User: I have a nanobody designed against Cmr5, a CRISPR type III-B protein from Pseudomonadota.

Target: MTTQNLPTMDQERARFALARIEAISKKDAVIQAEVRRYINGLPALIHMNGLGQAMAFYRSKSKGDDKKETSHKLIYDILGLWLCGKDSKGRIFSSSNDLLAAITQSDMQHYMAAQNEAQAVLEWLKKFAVALLATEEAKHE

Starting nanobody: QVQLQESGGGLVQPGGSLRLSCAASGTTSFNQIYGWYRQAPGKERELVASIIDQDDMIYAESVEGRFTISRDNVKNTLYLQMNSLKPEDTAMYYCRDYKSKSWGQGTQVTVSS

A model of the two together, with the target as the first chain:
């Protein structure tokens, strides 16, 4: 049986996404359900409004400590870690560790690369979120 | 209620091979994600390999090219073929059903050097 290998970059996205979603799966069930729901919608939000506006929206929803704000912050930080992190295999930005700051300082080439990379890693984040994270209808609270 | 039972561990010389099995019961979900993890003494449990769907697999860098994860959907059994074993592969190996978050009891792999 020939085993298909993921492309090297796509395997790195999958490893990263699995690790991040596994960490969230240990959190409160309400946070898990919110993160699952938000990740499912984020690719469309980026497609419709672009990465910059999508991340500004998430940043604006990340200011407090309630569970919805915590859930938005988790997703914002995950994408920040992937696109800006010093040791990230998906690093696009070196100007700032804060994603929105890096986006606003970027040229068009880096911005479009980051938008494409965000969509690519979100495909894996979405797949794992659906598989691993609790839903609102779960009995566990 | 999902139950997982690992088997196939043992003592093997460096360069040898083992095939681990994980029998899963209590679930028939076609789209479940399974994985193998390992824990060496004094270390945290770490990912070895995951199977995401019929065609997608994830491997830790340390085992890529040497280990192969597979699943028999008829038997509902997850496998880990381990070739070219090294002393650093010595650990307790666990399978996991990601949907139920269940773990097995583990099977010991010892690579003597």
């Amino acid at each position: 049986m020939t085993t298909q290998n993921l492309p090297t970059m796509d395997q790195e996205r999958a490893r990263f996404a699995l690790a991040r979603i596994e960490a969230i799966s240990k959190k409160d069930a309400v946070i898990q359900a919110e993160v699952r729901r938000y990740i499912n919608g984020l690719p469309a939000l980026i497609h419709m409004n672009g990465l910059g506006q999508a991340m500004a929206f998430y940043r604006s929803k990340s200011k407090g400590d309630d569970k919805k704000e915590t859930s938005h912050k988790l997703i914002y930080d995950i994408l920040g870690l992937w696109l800006c992190g010093k040791d990230s295999k998906g690093r696009i930005f070196s100007s700032s560790n804060d994603l929105l700051a890096a986006i606003t300082q970027s040229d068009m080439q880096h911005y479009m690369a980051a938008q494409n990379e965000a969509q690519a890693v979100l495909e894996w984040l979405k797949k794992f979120a659906v598989a691993l994270l609790a839903t609102e209808e779960a009995k566990h609270e | 209620q999902v139950q997982l039972q690992e088997s196939g561990g043992g003592l093997v010389q460096p360069g040898g091979s083992l095939r681990l099995s994980c029998a899963a019961s209590g679930t028939t979900s076609f789209n479940q994600i399974y994985g193998w993890y390992r824990q060496a003494p004094g270390k945290e449990r770490e990912l070895v390999a995951s199977i995401i769907d019929q065609d997608d697999m994830i491997y830790a860098e340390s085992v890529e090219g040497r280990f192969t994860i597979s699943r028999d959907n008829v038997k509902n059994t997850l496998y880990l073929q381990m070739n070219s074993l090294k002393p650093e592969d010595t650990a307790m190996y666990y399978c996991r059903d990601y949907k139920s978050k269940s773990w097995g009891q583990g099977t010991q792999v010892t690579v003597s050097s």

How does it sit?

Model: All structures and outcomes here come from comparing computed models, not from measurement. Numbering is sequential along each chain, not by an antibody scheme.

The nanobody lies across a mostly helical surface. Its I33, I52, I58 and Y98 cover a hydrophobic patch that includes target L18, F128, A131 and L132. Around this, binder R96 and Y37 engage target E22, binder E64 and Y59 engage target R15, and binder D56 pairs with target K127.

User: Does S50N undermine what the starting design does well?

Model: Yes, it is predicted to. S50 in CDR2 just grazes target L18, and with asparagine no reliable pose emerges. A larger polar group may fit poorly beside the hydrophobic patch.

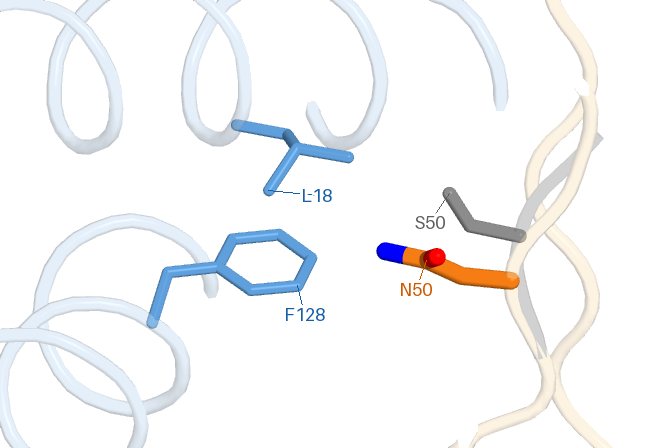
S50N near target L18 and F128, with the old side chain gray, the new one orange and target residues blue. In every panel, a dashed line is a polar contact in that particular model; a bond that most other predictions lack is treated as absent in the text.

User: Would M57V with R96M be a gain or a loss?

Model: A predicted loss, with no dependable placement. M57 in CDR2 only brushes the target's N-terminal stretch, while R96 in CDR3 forms a salt bridge with target E22. Methionine cannot replace that charge, a plausible cause, though valine may contribute.

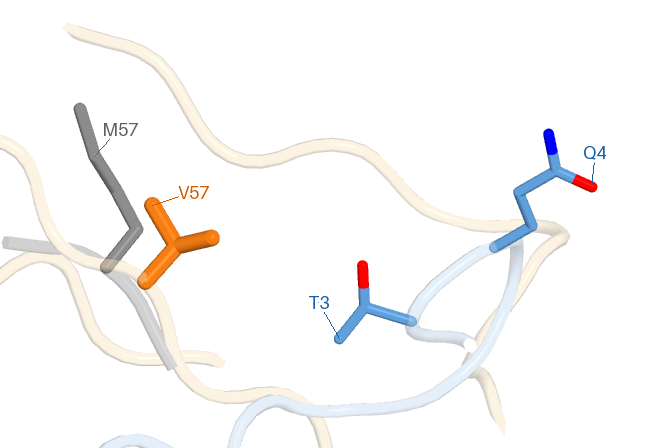
M57V beside target T3 and Q4.

User: Weaker or stronger: the binder with M57L and K99L?

Model: Weaker, in the model, and its pose is uncertain. M57 lightly touches target T3, Q4, L6 and Q11, and K99 in CDR3 skims target A131. Such faint contacts don't explain the drop.

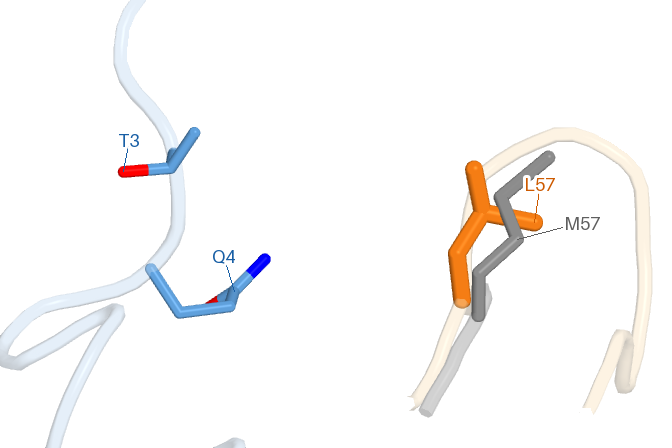
M57L beside target T3 and Q4.

User: Does the mutant with D55T and K101G lose affinity?

Model: Yes, it is expected to, and it finds no settled pose. D55 in CDR2 has no lasting contact, but K101 in CDR3 hydrogen-bonds to the backbone of target S25. Glycine removes that side chain and may loosen the loop, though either mutation could be responsible.

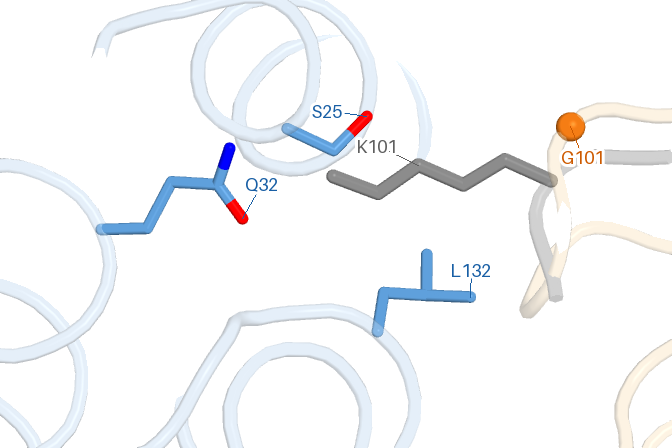
K101G with target S25, Q32 and L132.

User: Can I58A with Y59W out-bind the starting design?

Model: No, it is predicted to fall short, without a convincing pose. In CDR2, I58 rests against target A14, R15, L18 and F128, and the backbone of Y59 bonds to target R15. Alanine probably leaves a hollow, and tryptophan's bulk may also interfere.

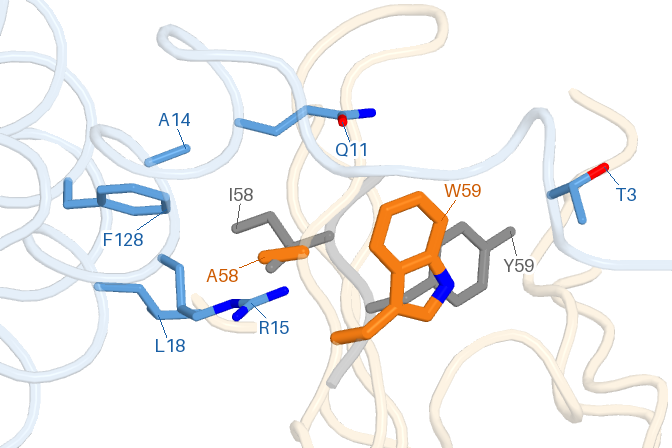
I58A and Y59W with target Q11, A14, R15, L18 and F128.

User: Does D55G with Y98H undermine the interface?

Model: No, it is modelled to keep pace. In CDR3, histidine retains the tyrosine's packing on target L18 and L132 and hydrogen-bonds to target E22. Position 55 stays out of contact. Binder E61 gains a salt bridge with target K89, while binder I52 leaves target K127. The starting design remains the best design so far.

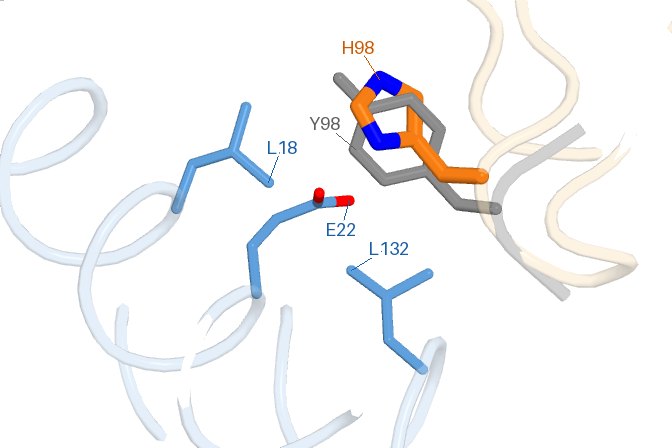
Y98H with target L18, E22 and L132.

User: Would K99W be a gain or a loss?

Model: A computed loss. The CDR3 lysine only just reaches target A131, and tryptophan leaves the pose unresolved. Leucine here was also part of a weaker mutant, so this position may prefer a polar side chain.

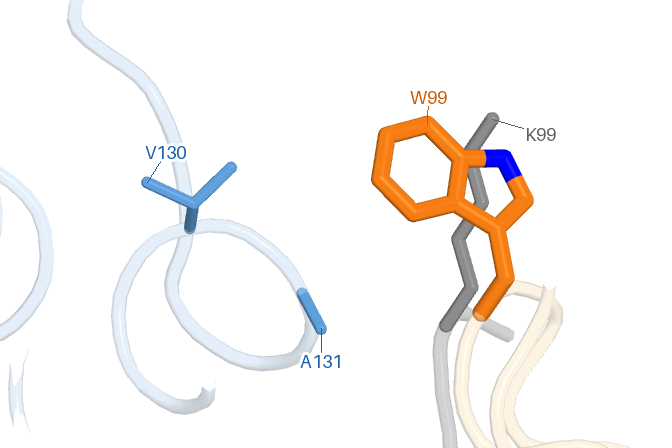
K99W near target V130 and A131.

User: Weaker or stronger: the binder with I33Y and M57T?

Model: Stronger, by prediction, making this the best design so far. In CDR1, I33 lies against target F128 and A131, whereas tyrosine rests on A131. Threonine replaces methionine's glancing contacts with a hydrogen bond from its backbone to target Q11. The smaller residue may let CDR2 settle closer, but the two mutations' shares can't be separated.

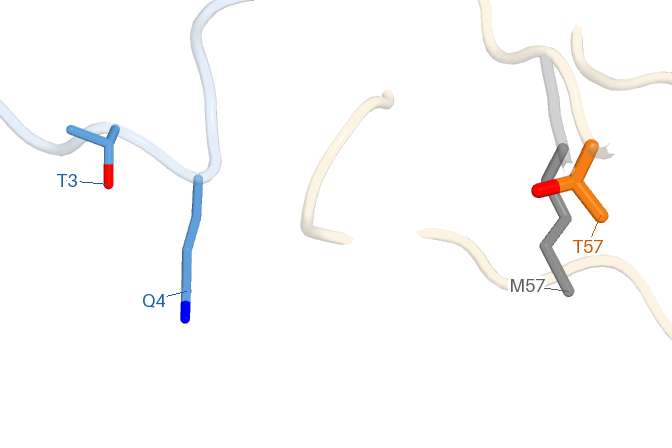
M57T beside target T3 and Q4.

User: Does adding I52L and I58T lose affinity?

Model: Yes, the predicted loss is large, and no trustworthy pose remains. Both CDR2 isoleucines press on target F128, and I58 also meets target A14. Leucine changes the branching and threonine is smaller and polar, so either could spoil a close hydrophobic fit.

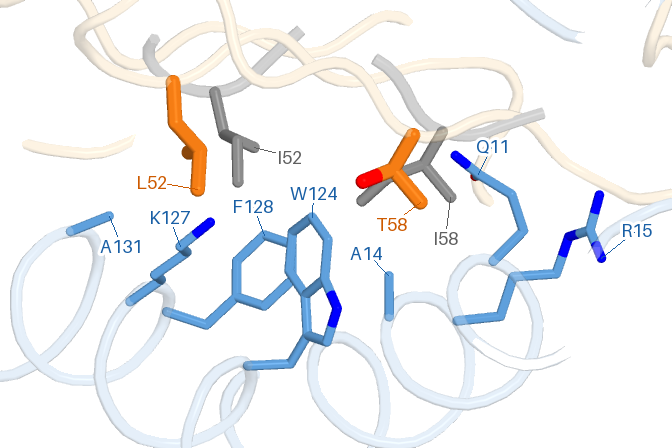
I58T and I52L with target A14, R15, W124, K127 and F128.

User: Can D53Q with Y59Q out-bind the best design so far?

Model: No, they roughly tie in the model, so neither mutation is kept. In CDR2, Q53 gives up aspartate's salt bridge with target K127. Q59 keeps the backbone bond to target R15, loses the one to Q11 and adds a hydrogen bond to target N5. These changes may offset each other.

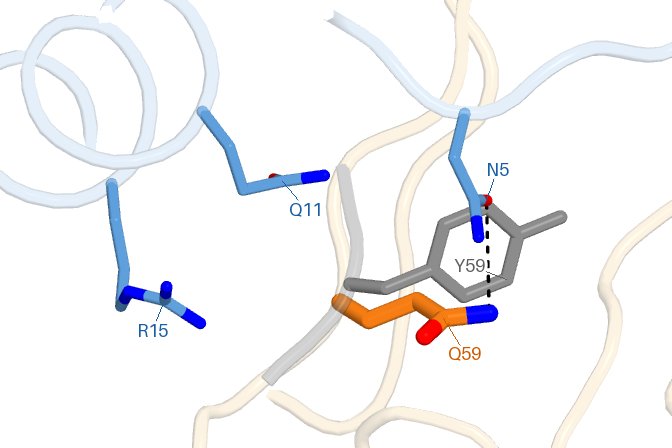
Y59Q with target N5, Q11 and R15.

User: Does Y33F with R96K undermine the best design so far?

Model: No, predicted binding holds level, and neither is adopted. Phenylalanine extends the tyrosine's packing from target A131 to F128 and L132, and lysine preserves the salt bridge with target E22. A ring and a positive charge seem to be what matter at these positions.

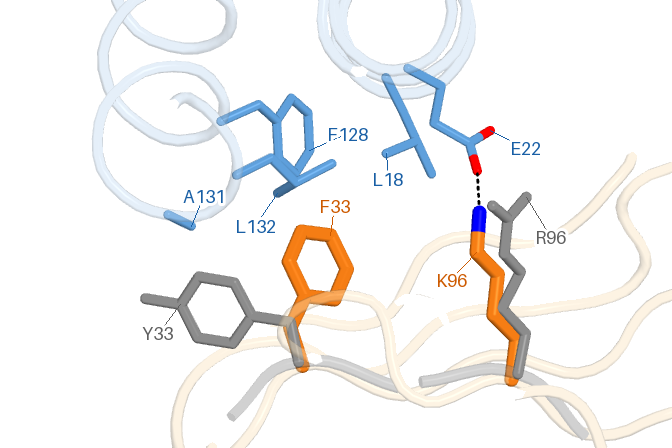
Y33F and R96K with target L18, E22, F128, A131 and L132.

User: Would Y98L be a gain or a loss?

Model: A predicted gain, and it joins the best design so far. Tyrosine contacts target L18 and L132, leucine only L132, and binder Y59 loses its backbone bond to target Q11. The contacts don't explain the improvement, though a compact aliphatic side chain may nest better against L132.

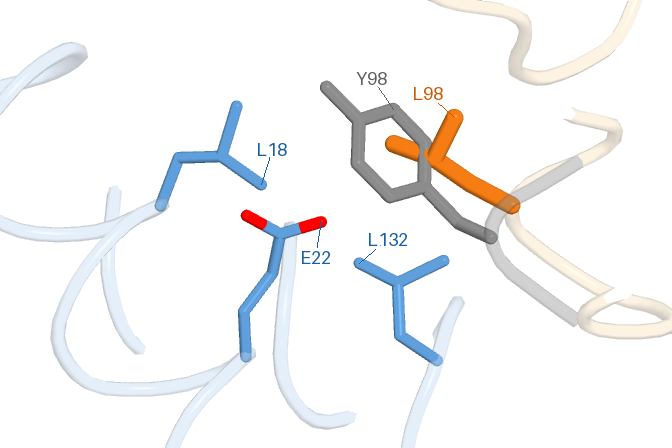
Y98L with target L18, E22 and L132.

User: Weaker or stronger: the binder with I52M and K101Q?

Model: Much weaker, as modelled, with no credible pose. Flexible methionine replaces the isoleucine against target F128, and neutral glutamine replaces the lysine bonded to the backbone of target S25. Both positions have featured in weaker mutants, so either could matter.

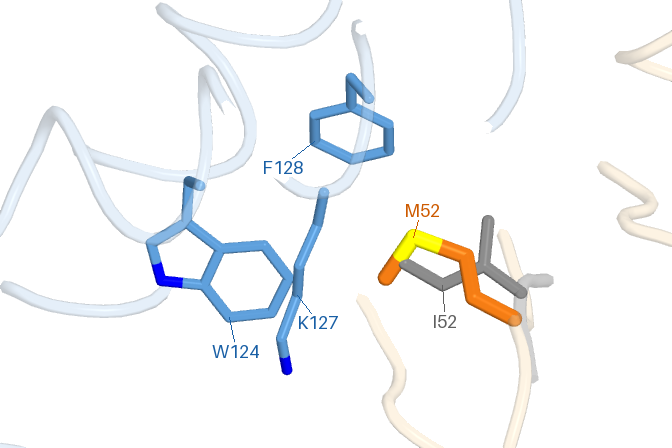
I52M with target W124, K127 and F128.

User: Does the mutant with Q54D and D56T lose affinity?

Model: No, it gains predicted affinity and becomes the best design so far. In CDR2, D54 now grazes target Q4, where glutamine had no steady contact. D56 only brushed target W124, whereas T56 packs against target L6, plausibly through its methyl group. Binder I52 regains target K127 and binder Y59 regains target Q11, while binder E64 leaves target P7. The credit belongs to the pair.

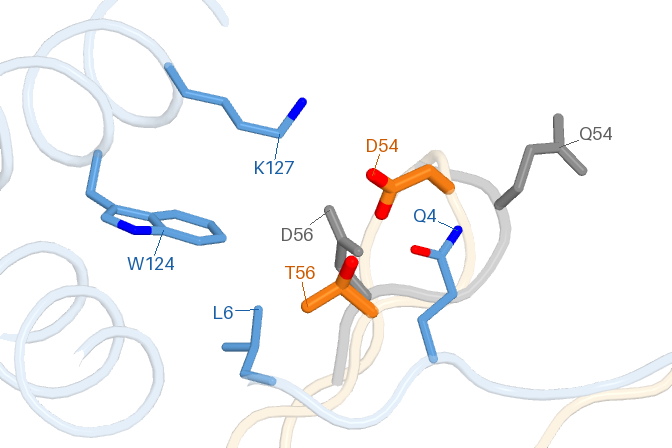
D56T and Q54D with target Q4, L6, W124 and K127.

User: Can S29I with N31S out-bind that design?

Model: No, it is expected to fall short. Neither CDR1 position steadily touches the target, before or after. Yet binder T56 loses target L6 and binder Y59 loses its bond to target Q11, suggesting an indirect effect through loop shape.

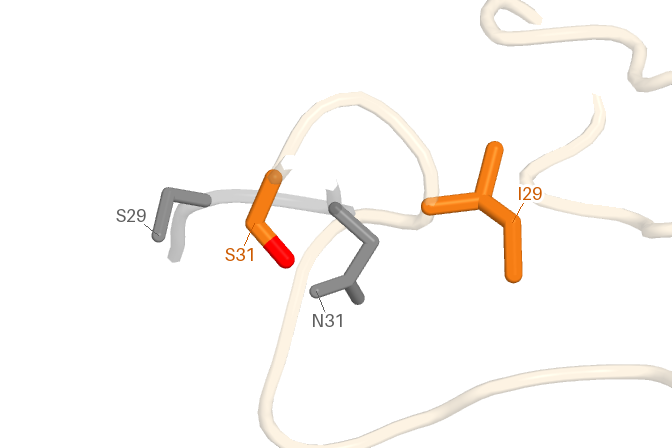
S29I and N31S, with the old binder laid onto the new pose and no target residue close enough to draw.

User: Does Y33R undermine the best design so far?

Model: Yes, severely, in the prediction. By now Y33 covers target F128, A131 and L132, and with arginine the model cannot place the binder confidently. A positive charge probably suits this hydrophobic surface poorly, especially near target K127.

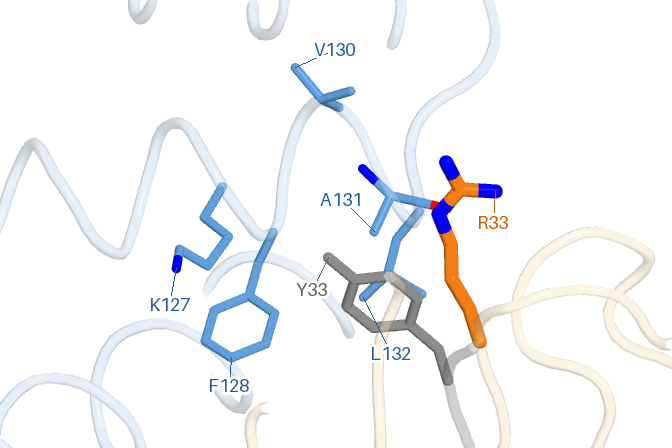
Y33R with target K127, F128, A131 and L132.

User: Would N31S with D55G be a gain or a loss?

Model: Neither, by prediction, so they are not kept. Position 31 stays clear of the target. Glycine drops the main-chain hydrogen bond between D55 and target Q4 at no evident cost. This hints that S29I drove the earlier CDR1 loss.

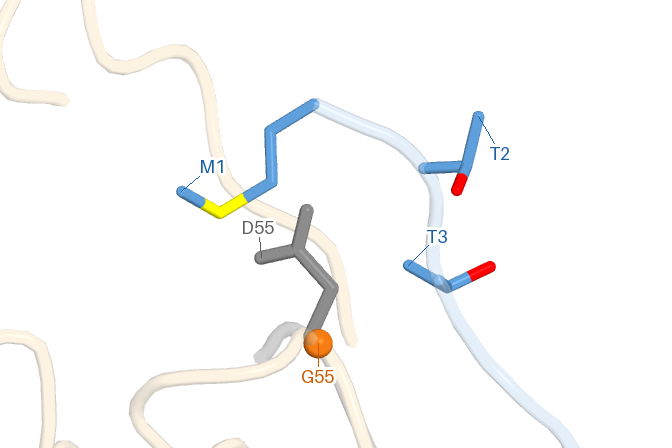
D55G near target M1, T2 and T3.

User: Weaker or stronger: the binder with I52F and D55E?

Model: Weaker, as computed. I52 meets target K127 and F128, while phenylalanine spreads over target L18, F128, A131 and L132. E55 loses the bond to target Q4. Elsewhere, binder D54 gains target K127, T56 gains W124 and I58 gains L18, but binder Y33 loses target F128, T56 loses L6 and T57 loses Q11. The larger ring may displace its neighbours and pull CDR2 off the target's N-terminal stretch, though D55E could contribute.

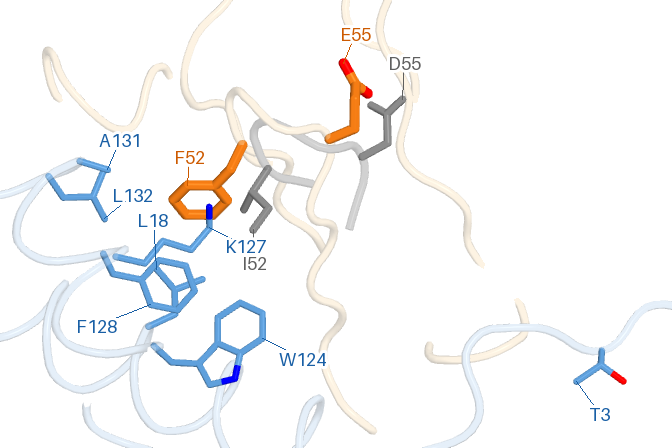
I52F and D55E with target T3, L18, W124, K127, F128, A131 and L132.

User: Which design is best overall, and what does this target want?

Model: The one carrying I33Y, Q54D, D56T, M57T and Y98L. It is predicted to bind far better than the start, with moderate confidence in its interface.

Final nanobody: QVQLQESGGGLVQPGGSLRLSCAASGTTSFNQYYGWYRQAPGKERELVASIIDDDTTIYAESVEGRFTISRDNVKNTLYLQMNSLKPEDTAMYYCRDLKSKSWGQGTQVTVSS

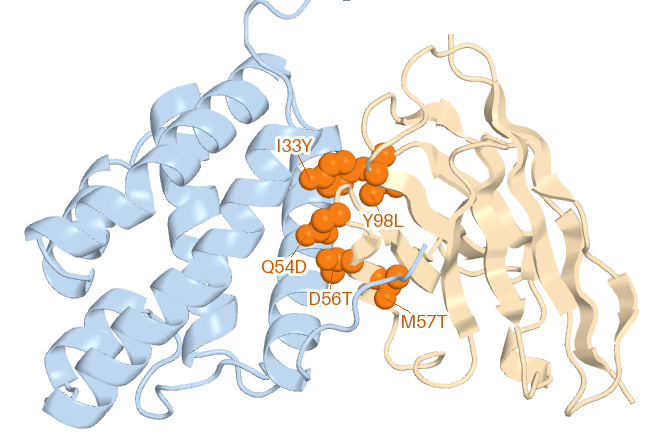
The whole final complex, with the target pale blue, the binder pale orange and side chains that differ from the start as orange spheres.

The predictions favor a closely fitted hydrophobic core over target F128, A131 and L132: tyrosine or phenylalanine at binder 33, isoleucines at 52 and 58, and leucine at 98. They also favor CDR2 lying along the target's N-terminal stretch, with threonines at 56 and 57 and backbone bonds from 57 and 59 to target Q11.

At the rim, the favored designs keep arginine or lysine at binder 96, alongside Y37, for target E22. They also keep binder K101 for the backbone of target S25 and binder E64 for target R15. Binder positions 31, 53 and 55 look more forgiving.

The models argue against arginine at 33, asparagine at 50 and tryptophan at 99. With less certainty, since these came in paired mutations, they discourage replacing I52, I58 or K101, removing the charge at 96, or putting isoleucine at 29. Extra bulk and broader contact are no guarantee of better predicted binding.